# An antibody against a RelE/StbE toxin

Let us begin with a phenylalanine. It sits on a strand of our target, a RelE/StbE family addiction module toxin from Leptospiraceae, in a nonpolar patch with acidic residues on either side.

Here is the target: MFQIAETETFEEEIKALRLQQRFDKARKTIYSMLKENPYYGKKLKGNYAGLYRYRLGDYRLIYSIDEEEQIVFMLHVVQRKDAY

And here is the starting antibody Fv: VH: QVQLVESGGGLVKPGGSLRLSCAASGFTFSDARMNWVRQAPGKGLEWVGRIRNKDDGYTTDHAAPVKGRFAISRDDSENTLYLQMNSLKTEDTAVYYCTTSVYLSDNGVSVFKNVWGQGTMVTVSS VL: DIQMTQSPSSLSASVGDRVTITCRAGQSIGNLLNWYQQKPGKAPKLLIYAFGMRASGVPSRFSGSGSGTDFTLTISSLQREDFATYYCQQKKSGYSFGGGTKVEIK

Modelled complex:
């Protein structure tokens, strides 16, 4: 089972977008799903090639998968129109 | 205080054996995936191998130059990682480090840190 | 075993210079690349993980970029404490390191 690690950048972006309460409500469900299978997200191309995204309403959670360490790094939060 | 401390280095003749230890503290050792990395004097870093945790069945992988000669094991009750080195060669002379990524869990979210010991010197010489 | 080719092997620079170091993987590693700094007699210190994420406490002058097979570490304004050897490491399979780049004072 994978572990989830939030990066400082991810935490700062959650705060800057004022998503703390909304994300806190959704976090348990999203992280439970990613811990079971982090490949539920869509694999990205272009500037984020090799990363994954998971939808949160009008936002996208950008993350990386380290298969050998069994960890998911939460990297960025972007608005849908900025995520492509 | 996350800490790794290697020990057991020393002088050994070619063909000999040596066992290194890495004592861990300040994190949940049983969850950690542990690595050995070595550095020959004046040379670069070389990954030696790793051992996975209990949930992954304690499986190991080794770099080709040491495969079949080195064995990695761990004792989760003693928070200790081991490297058994057999059939030692002069090219195994190096400082040996243990290293890991530490995940300090808080409400199902892990805080990430990368930790290295200060190393232990192994000299293989006739 | 994924071969990592790091260049240059050494460089000389002055305080305030922009320094770039490159690392090429023999096959795609996605974003699974770390950068380390090592000073003589010390253990390596993680600078960058997941190709572009700074480790805790690492100054913002350090940045990573790239993807797939080609990666770059940039130091935007070199400081006295940055003279060290730098290593890339792939984290996809077998965790091999690049050969290192020694950054020396000019």
């Amino acid at each position: 089972m994978f572990q989830i690690a939030e990066t400082e950048t991810f935490e700062e972006e959650i705060k800057a977008l004022r998503l703390q309460q909304r994300f806190d409500k959704a976090r348990k469900t999203i992280y439970s799903m990613l811990k079971e299978n982090p490949y539920y997200g869509k694999k990205l191309k272009g500037n984020y090639a090799g990363l994954y995204r998971y939808r949160l309403g009008d936002y996208r959670l950008i993350y990386s998968i380290d298969e050998e360490e069994q960890i998911v790094f939460m990297l960025h939060v972007v608005q849908r129109k900025d995520a492509y | 205080q996350v800490q790794l401390v290697e020990s057991g280095g020393g002088l050994v003749k070619p063909g000999g054996s040596l066992r290194l230890s890495c004592a861990a503290s300040g994190f949940t050792f049983s969850d950690a995936r542990m690595n050995w990395v070595r550095q020959a004097p004046g040379k670069g870093l070389e990954w030696v191998g790793r051992i996975r945790n209990k949930d992954d069945g304690y499986t190991t992988d080794h770099a080709a130059p040491v495969k079949g000669r080195f064995a990695i094991s761990r004792d989760d009750s003693e928070n200790t990682l081991y490297l058994q080195m057999n059939s030692l060669k002069t090219e195994d002379t190096a400082v040996y480090y243990c290293t890991t990524s530490v995940y300090l869990s808080d409400n199902g979210v892990s805080v990430f840190k990368n930790v290295w010991g200060q190393g232990t010197m192994v000299t293989v010489s006739s | 075993d994924i071969q990592m080719t790091q260049s240059p092997s050494s460089l000389s620079a002055s305080v305030g210079d922009r320094v770039t170091i490159t690392c090429r993987a023999g096959q795609s590693i996605g974003n699974l690349l770390n950068w380390y700094q090592q000073k003589p007699g010390k253990a390596p210190k993680l600078l960058i993980y997941a190709f572009g994420m700074r480790a805790s406490g690492v100054p913002s002058r350090f940045s990573g970029s790239g993807s797939g097979t080609d990666f770059t570490l940039t130091i935007s304004s070199l400081q006295r404490e940055d003279f060290a050897t730098y290593y890339c490491q792939q984290k996809k399979s077998g965790y091999s390191f690049g050969g290192g780049t020694k950054v020396e004072i000019k």

We number residues sequentially along each chain, rather than by an antibody convention. Every structure and every change in binding here comes from computation, with nothing measured at the bench. Each trial alters the best design so far, which we call the parent sequence.

## The light chain's contacts

In the first trial, alanine in place of light-chain Asn31 is predicted to improve binding. Both residues rest against target Leu51 from CDR-L1, so the amide seems unnecessary beside this nonpolar neighbor. Heavy-chain Tyr103 also gains contact with our phenylalanine, target Phe73. We carry the alanine forward.

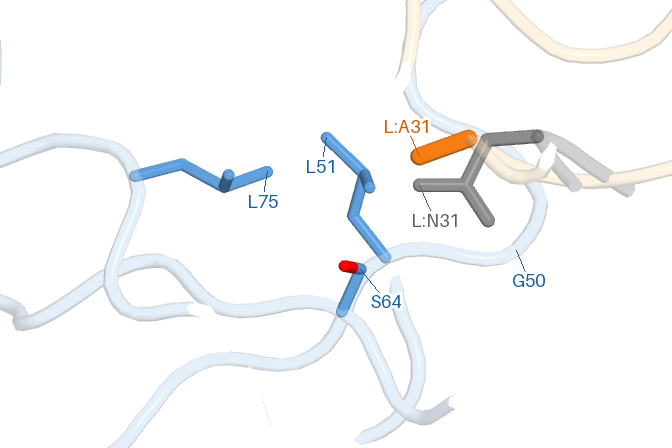
Alanine (orange) replaces light-chain Asn31 (gray), with target Gly50, Leu51, Ser64 and Leu75 in blue. These views use one predicted model apiece and draw its polar contacts as dashes; the text goes by what most predictions agree on, which may be fewer bonds.

Should we put glutamate in place of light-chain Ala55, recognition of the target is expected to deteriorate sharply. This CDR-L2 alanine has no stable contact, and the variant cannot be placed reliably on the target, so contacts offer no explanation. We keep alanine.

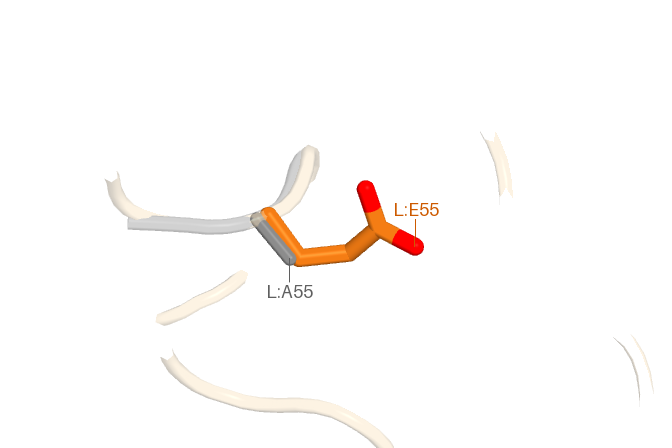
Glutamate replaces light-chain Ala55, with the variant laid onto the earlier pose and no target residue close enough to draw.

Leucine in place of light-chain Tyr49 appears to impair predicted binding. The framework tyrosine lies against target Thr7 and Phe73, while leucine holds neither, perhaps lacking the reach in this arrangement. Light-chain Leu32 also loses target Asp66. The parent sequence stands.

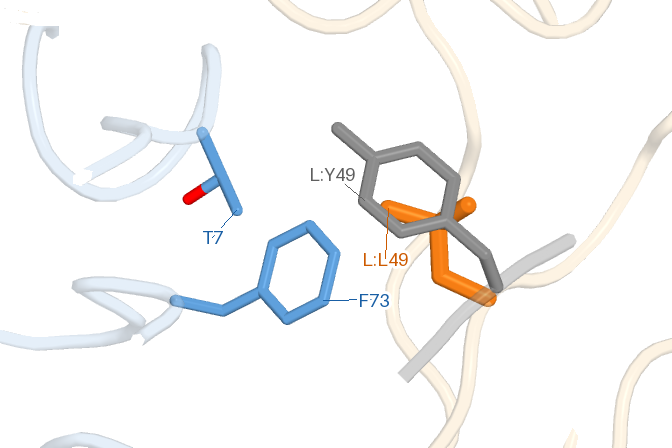
Leucine replaces light-chain Tyr49, shown with target Thr7 and Phe73.

## The acidic loop and the first strand

Together, tyrosine in place of heavy-chain Arg52, isoleucine in place of heavy-chain Val109 and glutamate in place of light-chain Tyr95 likely disfavor complex formation, strongly so in the prediction. In the parent sequence, Arg52 forms a salt bridge with target Glu68, Val109 meets target Glu6 and Tyr31, and Tyr95 grazes target Glu68 and Glu69. No trustworthy arrangement emerges for the variant. Removing a positive charge and adding a negative one beside an acidic loop is a plausible cause, and we discard the set.

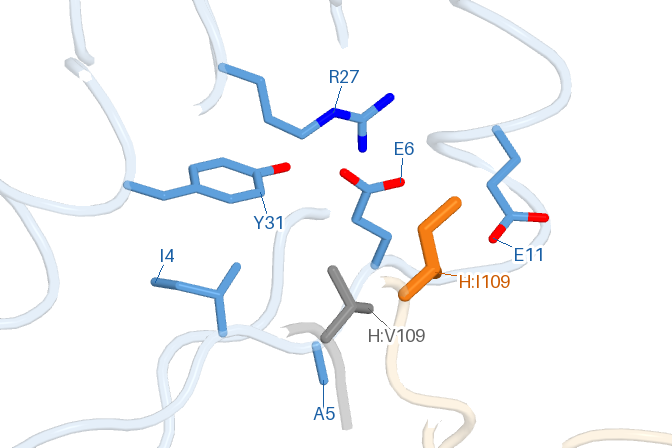
Isoleucine replaces heavy-chain Val109, shown with target residues including Glu6, Arg27 and Tyr31.

Were the binder to take on isoleucine in place of heavy-chain Ser110, the predicted result would be a loss of binding. This CDR-H3 serine shares a backbone hydrogen bond with target Ile4, which isoleucine trades for packing against target Ala5. Heavy-chain Gly108 loses its bond to target Lys35, and heavy-chain Arg50 its packing against target Glu68. The branched side chain may unsettle the loop, so serine stays.

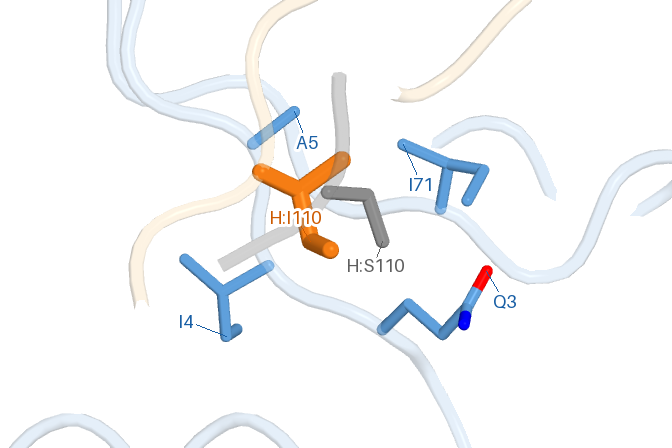
Isoleucine replaces heavy-chain Ser110, shown with target Gln3, Ile4, Ala5 and Ile71.

## Across the target's strands

Serine in place of light-chain Met53 improves predicted binding. From CDR-L2, methionine leans on target Thr7, Thr9 and Leu75, whereas serine only brushes Thr7 and Leu75. Thinner contact does not itself explain the gain, though a small polar residue may fit this partly polar surface more easily. Serine joins the parent sequence.

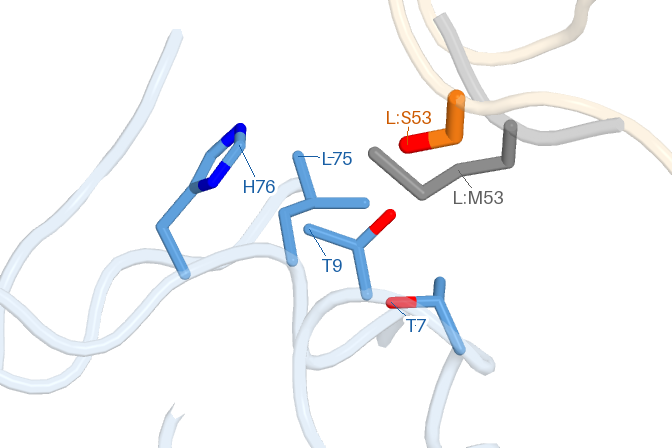
Serine replaces light-chain Met53, shown with target Thr7, Thr9, Leu75 and His76.

Should we put isoleucine in place of heavy-chain Tyr103, threonine in place of heavy-chain Val109 and histidine in place of light-chain Tyr49, recognition is expected to improve. Heavy-chain position 103 lets go of target Ile71 and Phe73, and position 109 of target Glu6 and Tyr31. The histidine keeps target Thr7 but loses Phe73. Meanwhile the binder shifts, bringing light-chain Ala31 against target Gly50 and light-chain Ser56 against target Glu8. That new seating may be the benefit, but no single substitution can claim it. All three go forward.

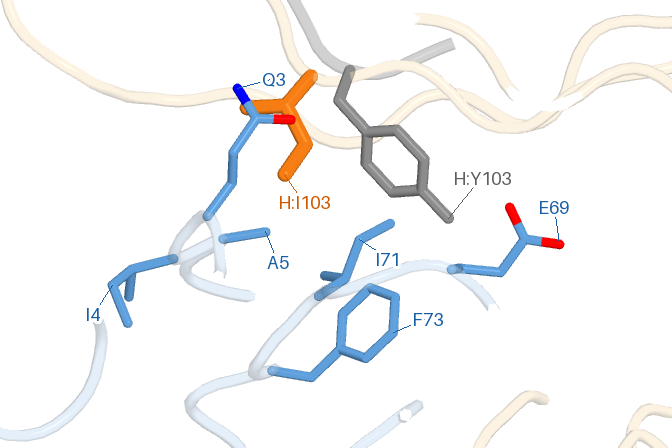
Isoleucine replaces heavy-chain Tyr103, shown with target residues including Gln3, Ala5, Ile71 and Phe73.

Tyrosine in place of heavy-chain Arg50, with proline in place of heavy-chain Ser110, appears to impair modelled binding. Proline sits more closely than serine along target Ile4, Ala5 and Glu6, adding a backbone hydrogen bond to Glu6. Tyrosine, however, offers target Glu68 only a hydrogen bond, where arginine supplies packing and a salt bridge. The lost charge pairing may outweigh the gains, and we keep neither substitution.

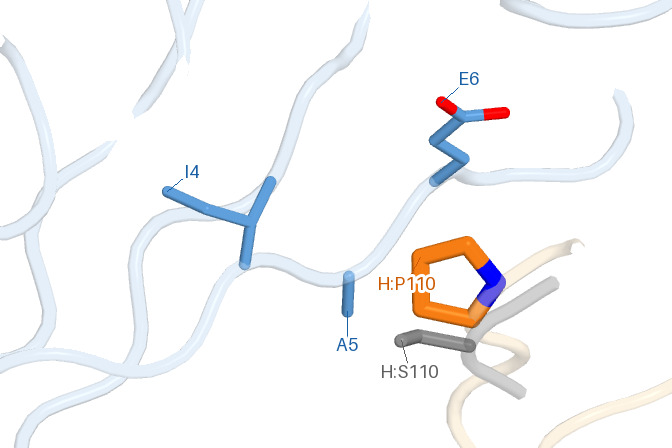
Proline replaces heavy-chain Ser110, shown with target Ile4, Ala5 and Glu6.

## Around target Leu51, Phe73 and His76

Serine in place of light-chain Ala31, with asparagine in place of light-chain Ser53, likely disfavors complex formation, according to the prediction. The new serine keeps target Leu51 and bonds to the backbone of target Ala49, but no longer lies against target Gly50. Asparagine turns a faint contact with target His76 into a hydrogen bond, while light-chain Ser56 loses its packing against target Glu8. Perhaps the new bonds fail to repay the lost packing. The parent sequence is unchanged.

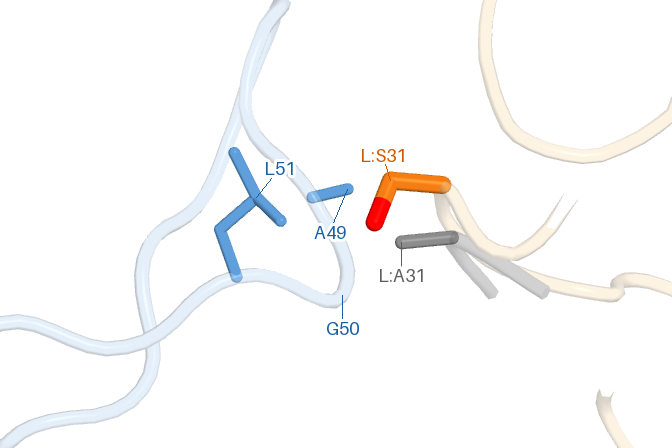
Serine replaces light-chain Ala31, shown with target Ala49, Gly50 and Leu51.

Were the binder to take on leucine in place of light-chain His49, we would see an improvement in predicted binding. Histidine reaches only target Thr7, and leucine adds target Phe73, a natural nonpolar partner. Heavy-chain Phe112 gains target Ala5, and light-chain Ala31 and Phe51 gain backbone hydrogen bonds to target Ala49 and His76, respectively. Ala31 does give up target Gly50, and light-chain Ser56 target Glu8. We keep leucine. Recall that it loses to tyrosine in the earlier setting, so its value may depend on its surroundings.

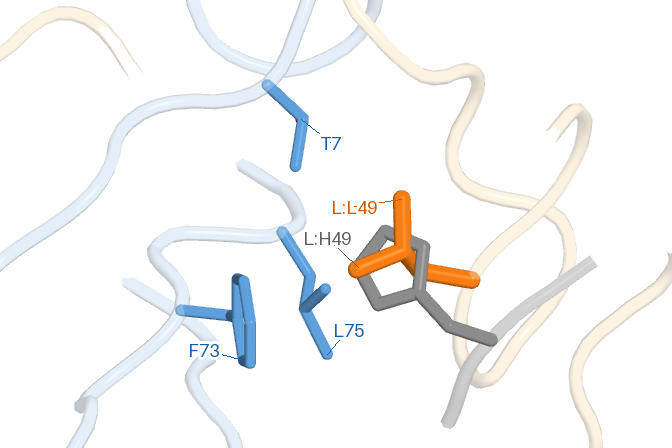
Leucine replaces light-chain His49, shown with target Thr7, Phe73 and Leu75.

Glycine in place of heavy-chain Ser110, arginine in place of light-chain Ser53 and glutamine in place of light-chain Tyr95 greatly weaken predicted binding. By now Ser53 hydrogen-bonds to target Thr7 and the backbone of target Leu75. Arginine exchanges these bonds for one to target His76 and a salt bridge with target Glu13. Glutamine abandons the tyrosine's packing against target Glu68, while glycine, like serine, only skims the first strand. Light-chain Phe51 also loses its bond to target His76. Apparently the new contacts cannot cover the losses, and we drop the set.

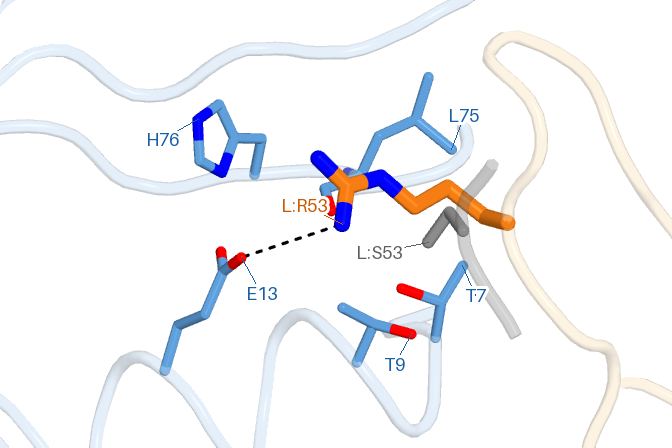
Arginine replaces light-chain Ser53, shown with target Thr7, Thr9, Glu13, Leu75 and His76.

Should we put alanine in place of light-chain Gly30 and tyrosine in place of light-chain Phe51, recognition is expected to deteriorate. Position 30 grazes target Ala49 either way. Tyrosine retains target Tyr48 and Leu51 and the backbone bond to target His76, but stops packing against that histidine, and light-chain Ser67 loses target Asn47. Either the added hydroxyl or the added methyl could disturb the fit. Neither is kept.

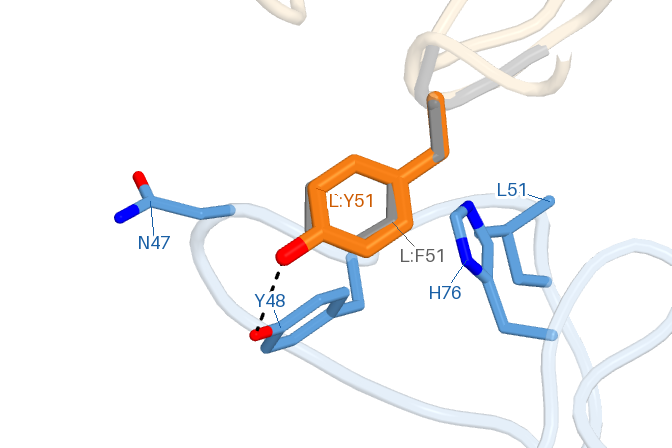
Tyrosine replaces light-chain Phe51, shown with target Asn47, Tyr48, Leu51 and His76.

## Where the heavy and light chains meet

Isoleucine in place of heavy-chain Val102, with arginine in place of light-chain Lys92, appears to improve computed binding. Neither old residue has a lasting contact. Isoleucine just reaches target Ile71, and arginine target Ala49 and Gly50. The benefit may be indirect, since heavy-chain Phe112 now settles against target Ile71 and light-chain Phe51 against target Tyr84. Both substitutions enter the parent sequence.

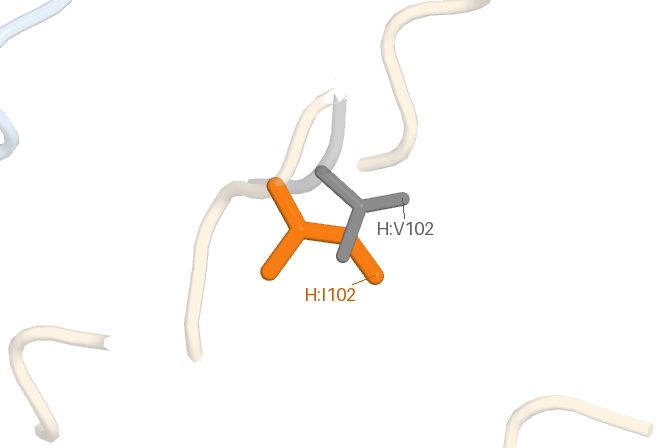
Isoleucine replaces heavy-chain Val102, with no target residue close enough to draw.

Tyrosine in place of light-chain Leu49 likely disfavors complex formation, by a large predicted margin. Tyrosine keeps target Phe73 and adds target Thr7, but the binder shifts. Light-chain contacts with target Asp66 and Glu69 appear, while heavy-chain Phe112 loses target Ala5, light-chain Ala31 its bond to target Ala49, and light-chain Leu32 target Gly50. The ring that suits the early arrangement seems too bulky for this one. Leucine stays.

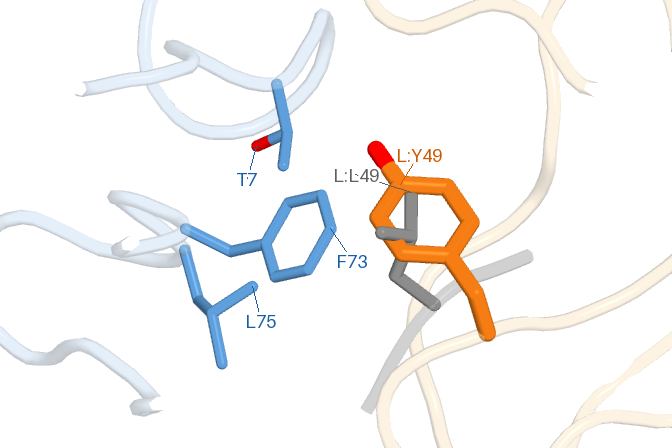
Tyrosine replaces light-chain Leu49, shown with target Thr7, Phe73 and Leu75.

Were the binder to take on tyrosine in place of heavy-chain Phe112, asparagine in place of light-chain Leu32 and alanine in place of light-chain Phe51, we would expect a loss of binding. Tyrosine keeps target Ile71 and Phe73, trading target Ala5 for a hydrogen bond to target Glu69. Asparagine leaves target Gly50, and alanine surrenders the ring's contacts with target Tyr48, Leu51, His76 and Tyr84. That uncovered patch is a reasonable suspect, though the trial does not isolate it. We retain the parent sequence.

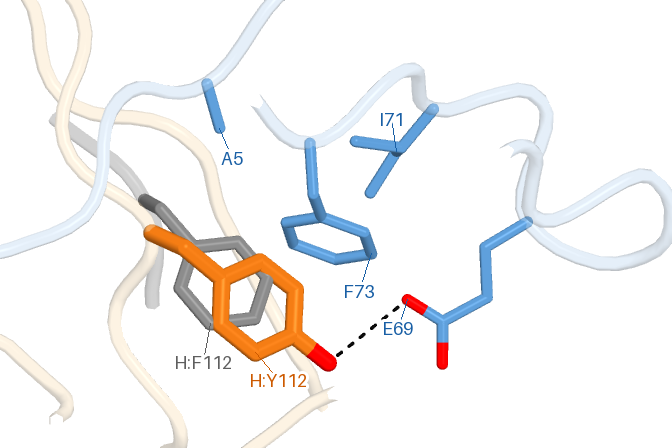
Tyrosine replaces heavy-chain Phe112, shown with target Ala5, Glu69, Ile71 and Phe73.

## The loop at target Ala49 and Gly50

Histidine in place of light-chain Gly30, with threonine in place of light-chain Arg92, is predicted to weaken binding severely. Histidine presses against target Ala49 and Gly50, on a loop that glycine merely brushes. Threonine loses arginine's light touch there, and light-chain Phe51 loses target Tyr84. Crowding by the histidine is one possible reading. Both substitutions are set aside.

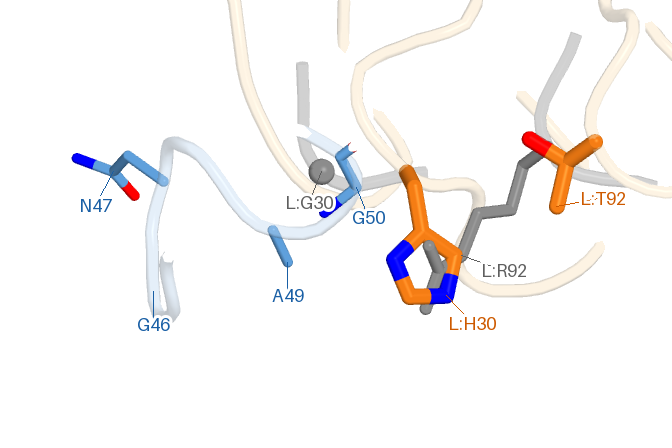
Histidine and threonine replace light-chain Gly30 and Arg92, shown with target Gly46, Asn47, Ala49 and Gly50.

Should we put phenylalanine in place of light-chain Leu32, threonine in place of light-chain Ser56 and aspartate in place of light-chain Tyr95, recognition is expected to decline. Phenylalanine meets target Gly50 as leucine does, and threonine, like serine, only grazes target Glu8. Aspartate loses the tyrosine's contact with target Glu68, and its charge may be unwelcome near that acidic loop. We adopt none of them.

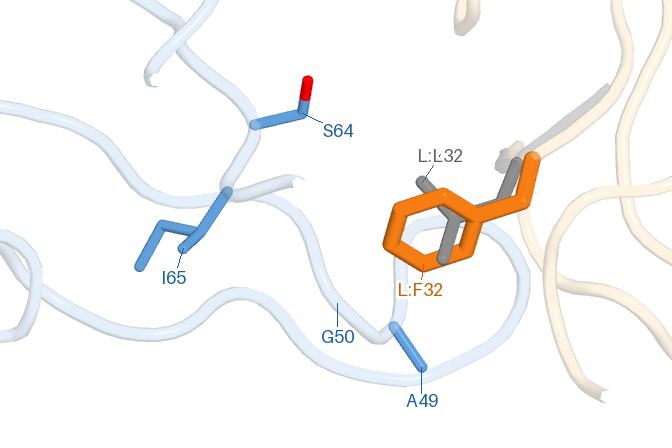
Phenylalanine replaces light-chain Leu32, shown with target Ala49, Gly50, Ser64 and Ile65.

Serine in place of light-chain Gly30, glycine in place of light-chain Ala31 and valine in place of light-chain Leu32 appear to impair predicted binding greatly. Position 30 remains in marginal contact. The new glycine loses the backbone bond to target Ala49 and scarcely reaches target Leu51, while valine loses target Gly50. Light-chain Phe51 also stops packing against target His76 and Tyr84, suggesting that CDR-L1 helps position that ring. The parent sequence stands.

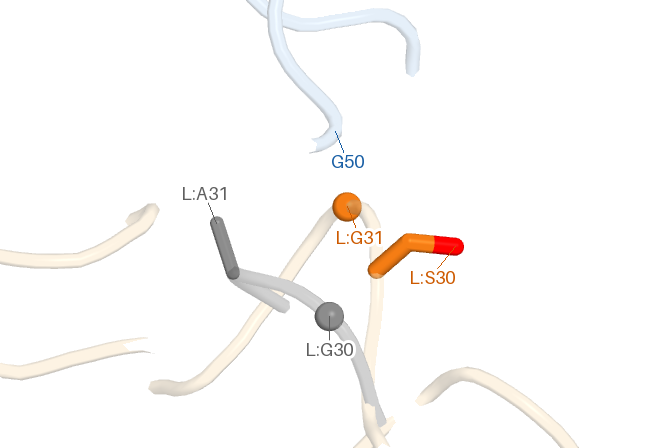
Glycine and serine replace light-chain Ala31 and Gly30 near target Gly50, with the old binder laid onto the new pose.

## The whole interface

The best design carries heavy-chain Ile102, Ile103 and Thr109, and light-chain Ala31, Leu49, Ser53 and Arg92. Its predicted binding is far better than that of the starting antibody, and its interface is modelled with confidence.

Here is its sequence: VH: QVQLVESGGGLVKPGGSLRLSCAASGFTFSDARMNWVRQAPGKGLEWVGRIRNKDDGYTTDHAAPVKGRFAISRDDSENTLYLQMNSLKTEDTAVYYCTTSIILSDNGTSVFKNVWGQGTMVTVSS VL: DIQMTQSPSSLSASVGDRVTITCRAGQSIGALLNWYQQKPGKAPKLLILAFGSRASGVPSRFSGSGSGTDFTLTISSLQREDFATYYCQQKRSGYSFGGGTKVEIK

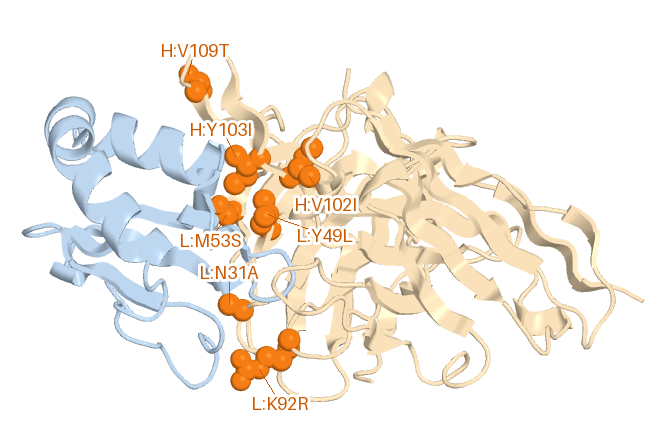
The whole final complex shows the target in pale blue, the binder in pale orange and the side chains that differ from the start as orange spheres.

So what does this target want? The predictions favor nonpolar cover for its strands. Heavy-chain Ile103 and Phe112 lie over target Ala5 and Ile71, and Phe112 joins light-chain Leu49 on target Phe73. Alongside, they favor an aromatic ring, light-chain Phe51, among target Tyr48, Leu51, His76 and Tyr84.

Where the binder approaches the target's backbone, they favor small residues: light-chain Gly30 and Ala31 by target Ala49, supported by light-chain Leu32 on target Gly50, and light-chain Ser53 bonding to target Thr7 and Leu75. At the acidic edges they favor keeping positive charge. Heavy-chain Arg50 and Arg52 pair with target Glu68, against which light-chain Tyr95 also rests. Light-chain Lys91 and Arg54, neither tested by substitution, pair with target Asp66 and Glu12, respectively.

The predictions argue against adding acids near target Glu68 or at light-chain position 55, enlarging light-chain positions 30 and 53, and stripping away the Phe51 ring, though much of that evidence comes from combined substitutions. And they favor matching size to the way the binder sits: at light-chain position 49, tyrosine in the early arrangement and leucine in the later one.